The starting design is a 68-residue minibinder, modelled against a lysozyme inhibitor LprI-like N-terminal domain-containing protein from Gammaproteobacteria. It sits with a strand paired to the target's own strand and two helices resting on the surface nearby. Every structure and every effect on binding we discuss comes from computation, with no experiment behind it.

The target's sequence is: MIKQTILGCSLLLVSATALAGGCDNPRNAYDRTYCASLEMVQLDQELNVEYKKVMALLNQQQKQTLKQSQLQWLQSRDNECSDGSRLFLECSNKTMQSRINFLKSVERECKSTGCDSNKLAQQQ

The starting binder's sequence is: QELTPEQAARRRQIKEELALSKEVQEIIEISEDKDGNPIVILKKDLGGTVFDQVKNVLKEMKEIAAAN

Backbone model:
């Protein structure tokens, strides 16, 4: 049994709207870094959603192709955007946004003319 | 430059949000490199890639805040 009573007494709760409310216009370097951290979580969720949408359109062989290119892309992001114990948020966020846009273009193509195996294999 | 009341209130809000993440601050540090680019630094190795560790810590805090 999880100790729910301890959790309920110890936490100061902040609404999700309060956390998101200040990132439209960051006012200093600290705000920019905090907002980039929130963006990272959002982009990771969007990336996973879009990956699953494309996977649902694919046959077995195409799924394997996209899985391989996605694993290679993840490794490339981590190699390029981290260094020792440091994560470079702007690097990873830009890279994730680009991959999300690529996967959305794959989804559109799959729904119109069909899924091109060469495109599925790209690390873009 | 002196802060406006709105700027001061916003800094308090951000500071309070980070105070809710005191346990998180023992695991990660939110910082900048010398050029002002935002970075996160792992202070503990919890296993896995740096990206996954930072993501998992930040995701747990966001989910707790959203649930309440």
């Amino acid at each position: 049994m999880i100790k729910q009573t301890i959790l309920g007494c110890s936490l100061l709760l902040v609404s999700a709207t309060a956390l998101a409310g200040g990132c439209d216009n960051p006012r200093n370097a600290y705000d920019r870094t905090y907002c980039a951290s929130l963006e990272m979580v959002q982009l990771d969720q969007e990336l996973n959603v879009e990956y699953k949408k494309v996977m649902a359109l694919l046959n077995q062989q195409q799924k394997q192709t996209l899985k391989q290119s996605q694993l290679q892309w993840l490794q490339s992001r981590d190699n390029e955007c981290s260094d020792g114990s440091r994560l470079f948020l702007e690097c990873s966020n830009k890279t994730m946004q680009s991959r999300i846009n690529f996967l959305k273009s794959v989804e559109r193509e799959c729904k119109s003319t069909g899924c091109d195996s060469n495109k599925l294999a790209q690390q873009q | 430059q002196e802060l406006t009341p709105e700027q001061a209130a916003r800094r308090r809000q951000i500071k309070e949000e980070l105070a809710l993440s005191k346990e998180v601050q023992e695991i990660i540090e939110i910082s900048e490199d010398k050029d002002g680019n935002p970075i996160v630094i792992l202070k503990k190795d919890l296993g896995g890639t740096v990206f996954d560790q930072v993501k998992n810590v930040l995701k747990e805090m966001k989910e707790i805040a959203a649930a309440n």

In the binder's second strand, Pro38, Val40 and Leu42 form backbone hydrogen bonds with target Leu89, Leu87 and Ser85, respectively. Its third helix sets Phe51 into a largely hydrophobic pocket and pairs Lys55 with target Asp44. Its first helix leans on target Tyr30, Asp31 and Tyr34. Each step makes a substitution in the best design so far, which we call the working design, and is judged against it.

We begin with Asn68→Gln, at the binder's C-terminus, where the asparagine has no lasting contact with the target. Predicted binding is unchanged. The glutamine finds no steady partner either, so its extra length probably has nothing to act on, and we keep Asn68.

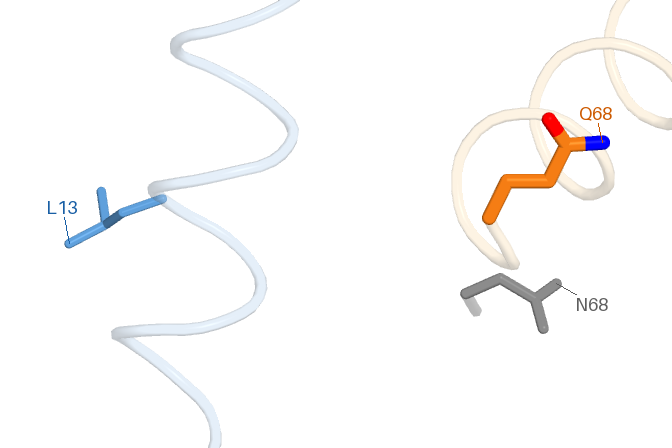
Asn68→Gln is shown with target Leu13, with the old side chain in gray, the new one in orange and target residues in blue. The close-ups each come from a single predicted structure, whose polar contacts are dashed; the text follows the consensus of the predictions, so the two can differ.

Ile39→Val trims a second-strand side chain that lies against target Phe88. The substitution is predicted to be tolerated. The pose shifts, valine touches target Arg86 as well as Phe88, and binder Ile30 reaches target Tyr34. Both residues are β-branched and suit a strand, which may explain the tie. After a tie, the working design stays as it is.

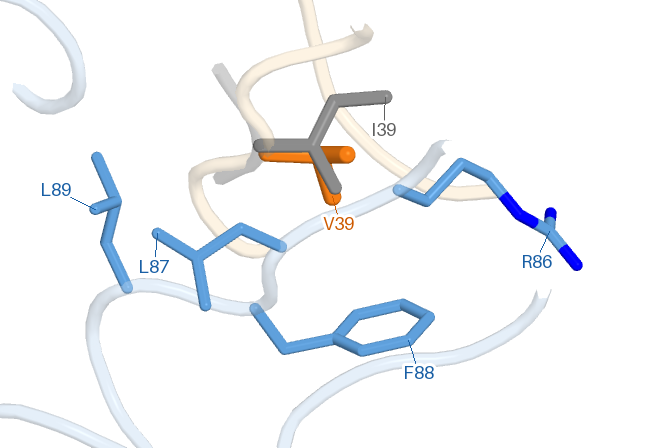
Ile39→Val is shown with target Arg86, Leu87, Phe88 and Leu89.

In the first helix, Arg10→Tyr replaces an arginine that forms a salt bridge with target Asp31 but also presses against the like-charged target Arg27. The variant is neither superior nor inferior by the score. Tyrosine still touches Arg27, and binder Leu20 picks up target Tyr34. Losing an attraction and a repulsion together may roughly cancel.

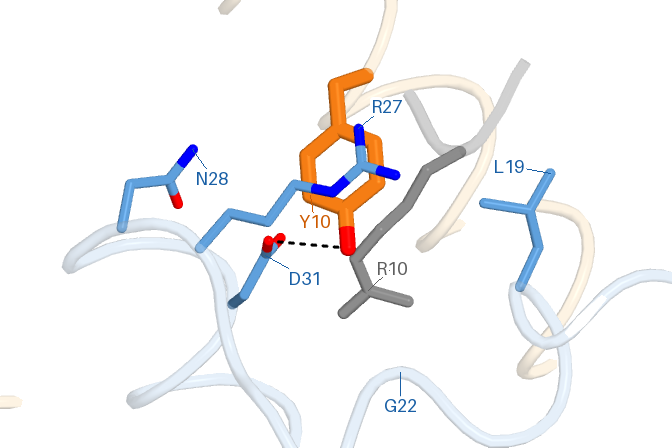
Arg10→Tyr is shown with target Arg27, Asn28 and Asp31, the old binder overlaid on the new pose.

Gln13→Phe puts an aromatic ring at a first-helix position that has no stable contact. Predicted binding stays about level. The ring meets target Ser10, but a small polar residue presumably offers it little hydrophobic surface to bury.

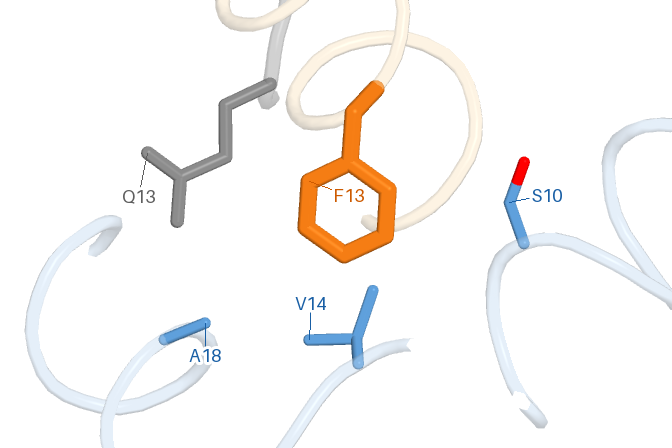
Gln13→Phe appears with target Ser10, Val14 and Ala18.

Over in the third helix, Lys59→Ser shortens a side chain that rests on target Val41. This is predicted to be tolerated. Serine only grazes the valine, suggesting that the lysine's contact contributes little.

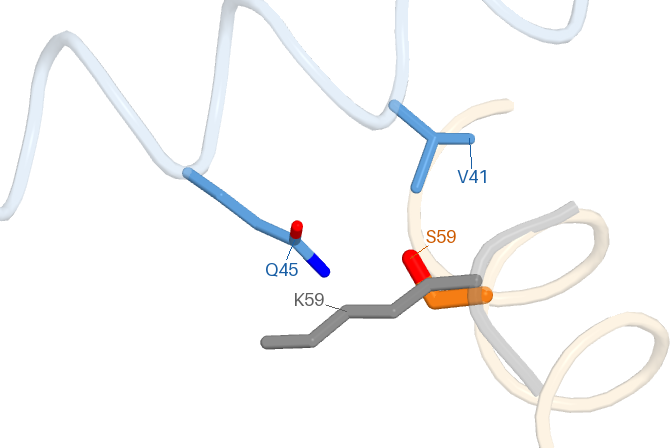
Lys59→Ser is drawn with target Val41 and Gln45.

Ile14→Met exchanges a branched first-helix residue, in contact with target Tyr30 and Asp31, for a more flexible one. The result is a comparable predicted binder. The pose moves and methionine lies against target Tyr34 instead, apparently trading one contact for another of similar worth.

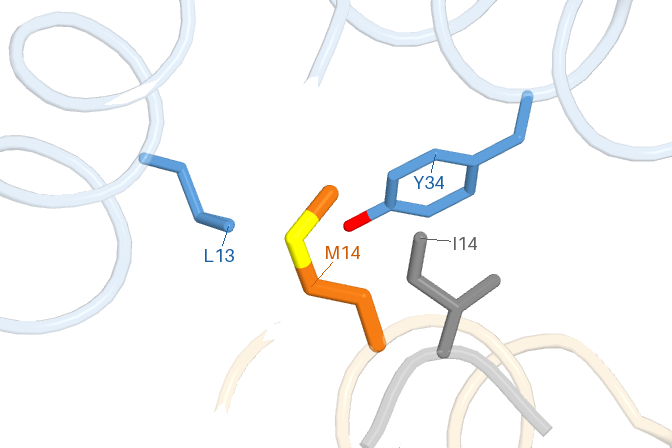
Ile14→Met is shown with target Leu13 and Tyr34, the old binder overlaid on the new pose.

Ile14→Val takes a carbon from that same isoleucine beside target Tyr30 and Asp31. Predicted binding is unchanged. Valine holds on to Tyr30 and lets go of Asp31. Taken with the methionine, this suggests that the exact shape of the hydrophobic residue matters little here.

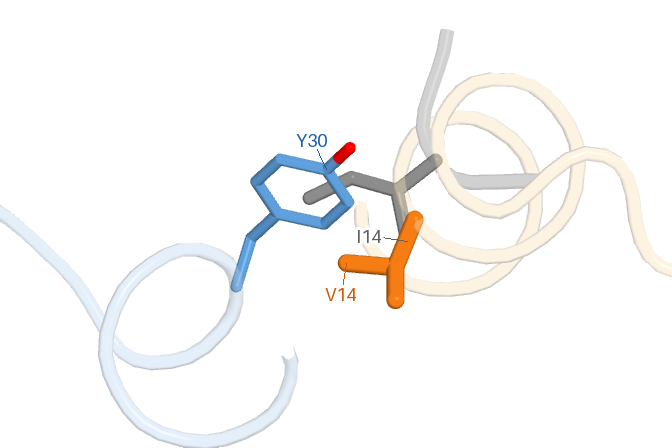
Ile14→Val is shown with target Tyr30, the old binder superposed on the new pose.

Lys62→Leu alters a third-helix lysine that only brushes target Val41 and Gln42. The substitution is predicted to strengthen binding, and it enters the working design. Leucine settles against Val41, while binder Ile39 gains a contact with target Arg86. The likely reason is that a nonpolar, helix-friendly side chain covers the valine better than a flexible, charged one does.

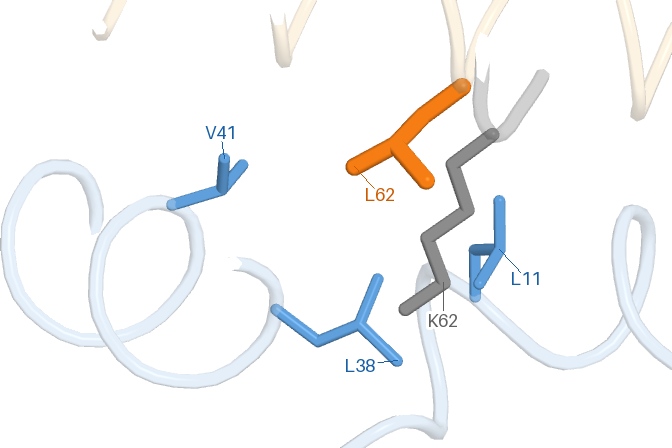
Lys62→Leu is shown with target Leu11, Leu38 and Val41, the old binder overlaid on the new pose.

Phe51→Asp changes the third-helix residue that sits among target Met40, Arg77, Leu87, Ser92 and Met96. Predicted binding is greatly reduced, and Phe51 stays. Aspartate makes a salt bridge with Arg77, a hydrogen bond to Ser92 and another, through its backbone, to target Asp78. However, it touches neither methionine, and binder Val54 also loses Met40. The new polar bonds probably cannot repay the cost of stripping water from a charge in such a hydrophobic pocket.

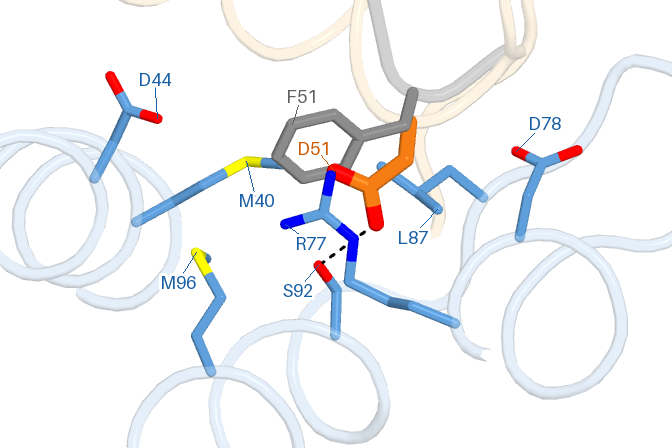
Phe51→Asp is drawn among target Met40, Arg77, Asp78, Leu87, Ser92 and Met96.

Back in the first helix, Lys15→Phe replaces a lysine with no consistent partner on the target. This is a far better predicted binder, and it becomes the working design, with Leu62 retained. The ring lies against target Thr33 and Tyr34, and the pose shifts. Binder Arg11 now reaches Tyr34, while binder Arg12 forms a salt bridge with target Asp31 and a hydrogen bond to the backbone of target Gly22.

Some contacts are given up: binder Ile14, Val54 and Leu62 leave target Tyr30, Met40 and Val41, respectively. A plausible reading is that the ring covers exposed aromatic surface and seats the helix where its arginines can engage, outweighing those losses.

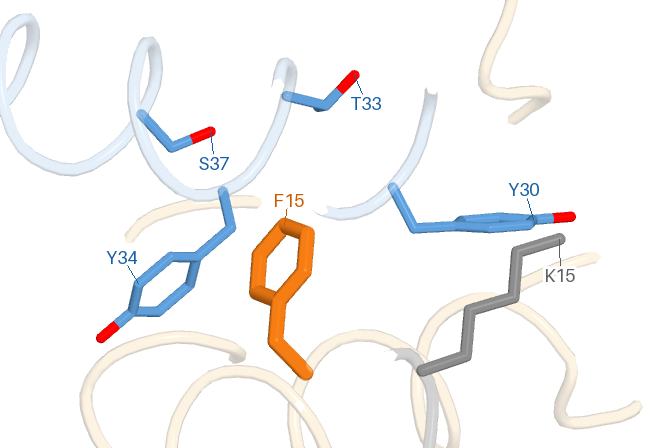
Lys15→Phe is shown with target Tyr30, Thr33, Tyr34 and Ser37, the old binder overlaid on the new pose.

Phe51→Trp enlarges the ring enclosed by target Met40, Arg77, Leu87, Ser92 and Met96. It is predicted to be tolerated, without advantage, so phenylalanine remains. Tryptophan keeps the hydrophobic contacts, hydrogen-bonds to Ser92 and reaches target Asp44, against which binder Lys55 no longer packs. The pocket seems to have room for the larger ring, with small gains offset by losses elsewhere.

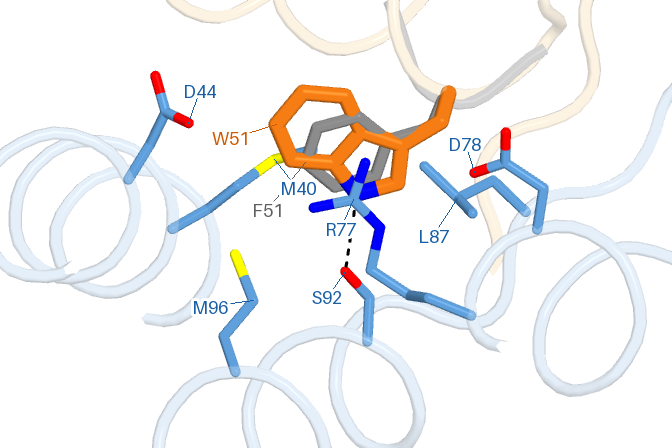
Phe51→Trp is drawn among target Met40, Asp44, Arg77, Leu87, Ser92 and Met96.

In the second strand, Val40→Arg replaces a residue that bonds to the backbone of target Leu87 and leans on target Leu89. The substitution is predicted to weaken binding severely, and we keep valine. Arginine preserves both interactions, so those contacts alone do not explain the drop. The pose does shift, and binder Leu42 loses a hydrogen bond to target Ser85. Perhaps a long, charged side chain cannot fit beside the leucines without straining the strand pairing.

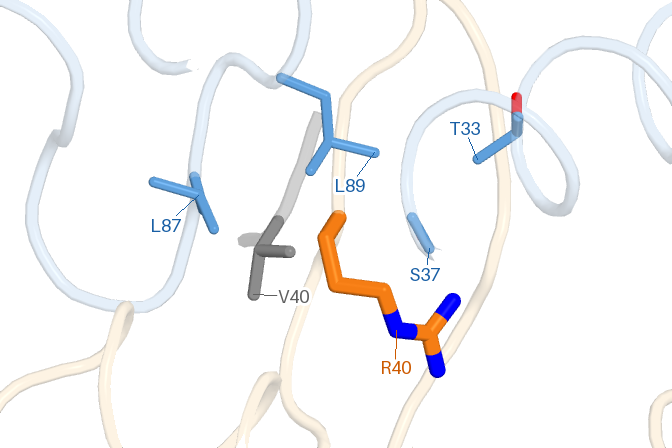
Val40→Arg appears with target Thr33, Ser37, Leu87 and Leu89.

Phe51→Val puts a small branched residue in place of the ring that contacts target Met40, Arg77, Leu87, Ser92 and Met96. Predicted binding is about the same, and the working design stands. Valine touches target Arg77, Asp78 and Leu87, and binder Asp52 gains a salt bridge with Arg77, which may compensate for the lost ring. Since valine also gives up the methionines, the aspartate's penalty at position 51 more likely comes from its charge than from its size.

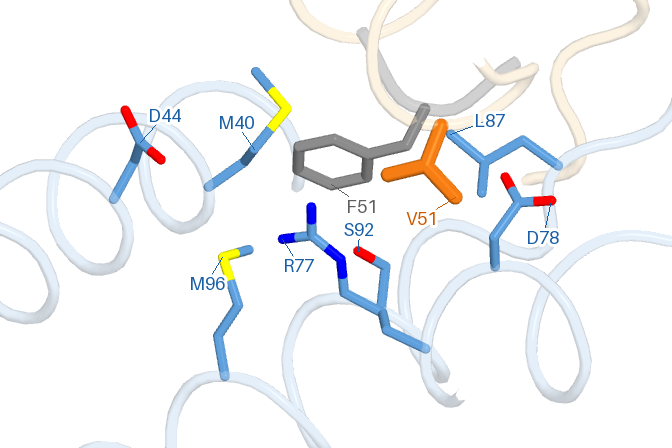
Phe51→Val is drawn among target Met40, Arg77, Asp78, Leu87, Ser92 and Met96.

Arg12→Leu replaces the first-helix arginine that pairs with target Asp31, touches target Tyr34 and hydrogen-bonds to the backbone of target Gly21 and Gly22. The two designs are level by the score. Leucine lies against Gly22, Asp31 and Tyr34 without any of those polar bonds. Such bonds compete with water, so nonpolar packing may be worth about as much here.

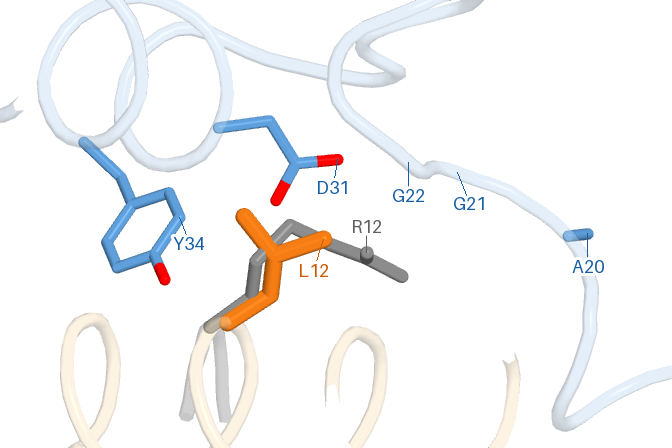
Arg12→Leu is shown with target Gly21, Gly22, Asp31 and Tyr34.

In the loop before the third helix, Thr49→His changes a residue resting on target Asp78. Predicted binding is unchanged. Histidine keeps the contact and adds a hydrogen bond to Asp78, while binder Arg12 loses its bond to target Gly22. The exchange may simply be an even one.

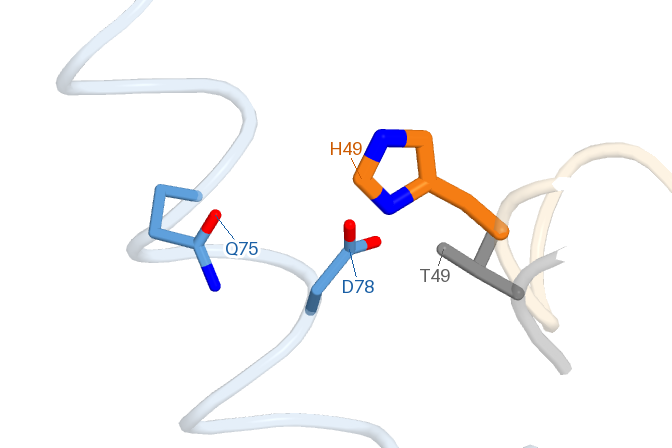
Thr49→His appears with target Gln75 and Asp78.

Ala8→Leu extends a first-helix residue that just skims target Gly21 and Gly22. The variant is an equivalent predicted binder. Leucine makes fuller contact with Gly22, but a loop glycine probably has too little surface to reward it.

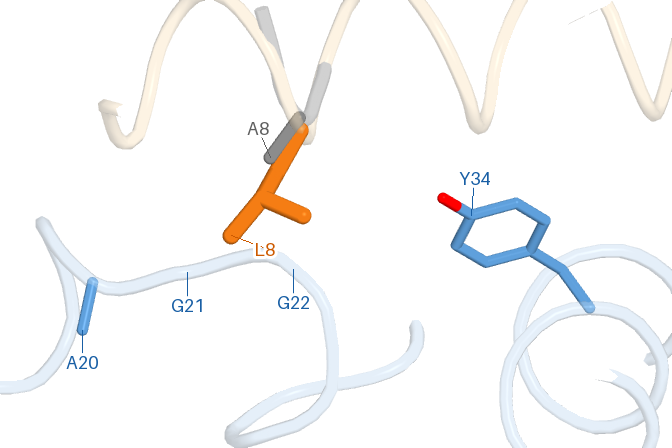
Ala8→Leu is drawn with target Ala20, Gly21, Gly22 and Tyr34.

In the first strand, Ile30→Val shortens a side chain lying on target Tyr30 and Thr33. This is predicted to be tolerated. Valine reaches both partners, so the extra carbon of isoleucine appears dispensable.

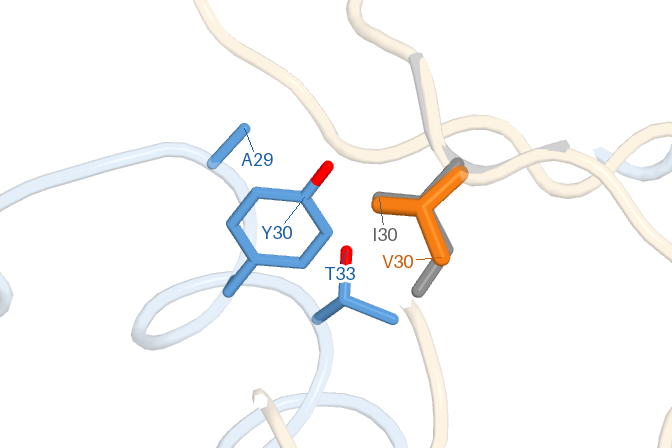
Ile30→Val is shown with target Ala29, Tyr30 and Thr33.

Ile41→Leu moves the branch point of a second-strand residue that touches target Arg86. Predicted binding holds steady. Leucine contacts target Ser85 as well as Arg86, while binder Leu42 trades a hydrogen bond to Ser85 for packing against it. These small rearrangements seem to balance.

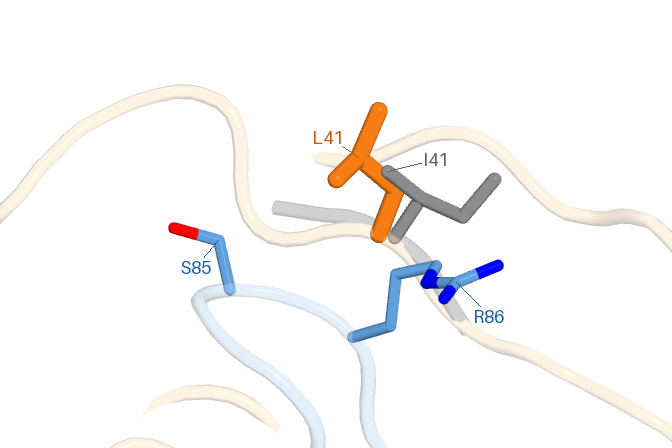
Ile41→Leu appears with target Ser85 and Arg86.

Ile39→Trp brings a large ring to the strand position that now contacts target Arg86 and Phe88. It is no better or poorer as a predicted binder, and isoleucine stays. Tryptophan has the same partners, so its added bulk apparently finds little more to cover.

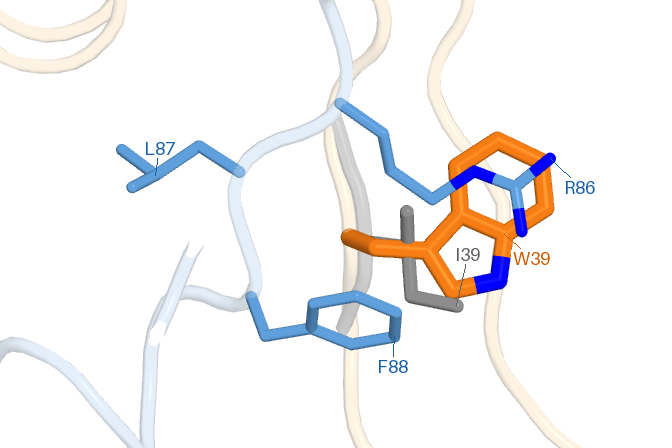
Ile39→Trp is drawn with target Arg86, Leu87 and Phe88.

The best design overall is therefore Lys15→Phe/Lys62→Leu. It is a far better predicted binder than the start, and its interface is modelled with confidence.

Its sequence is: QELTPEQAARRRQIFEELALSKEVQEIIEISEDKDGNPIVILKKDLGGTVFDQVKNVLKEMLEIAAAN

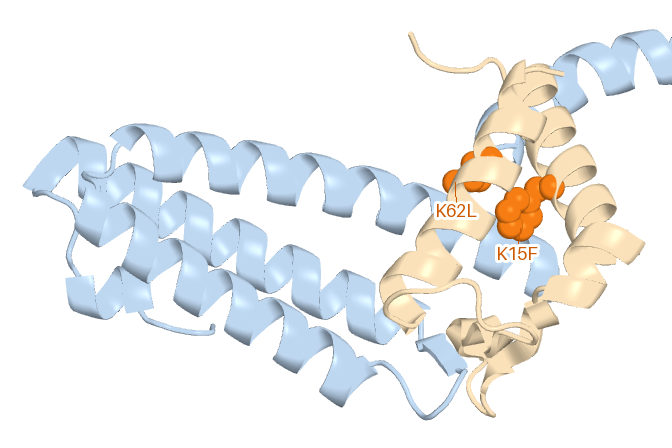
The whole complex is shown with the target in pale blue, the binder in pale orange and the Lys15→Phe/Lys62→Leu side chains as orange spheres.

So what does this target want from a binder? The predictions favor hydrophobic cover along the target helix that runs from Tyr30 to Val41. That means an aromatic residue such as phenylalanine at binder position 15, against target Thr33 and Tyr34, and a nonpolar one such as leucine at position 62, which in the final pose meets target Tyr34, Ser37 and Leu38. Nearby, binder position 12 accepts either arginine or leucine.

They also favor keeping the backbone pairing of binder Pro38, Val40 and Leu42 with the target, with a compact nonpolar side chain at position 40. The hydrophobic residues at binder positions 39 and 41 can vary in shape. In the pocket by target Met40 and Leu87, binder position 51 is best kept hydrophobic, with phenylalanine, tryptophan and valine faring alike.

What the predictions argue against is charge at these sheltered positions, as with arginine at 40 or aspartate at 51, even when it brings a new salt bridge. Extra bulk or an added hydrogen bond around the rim earns little predicted binding.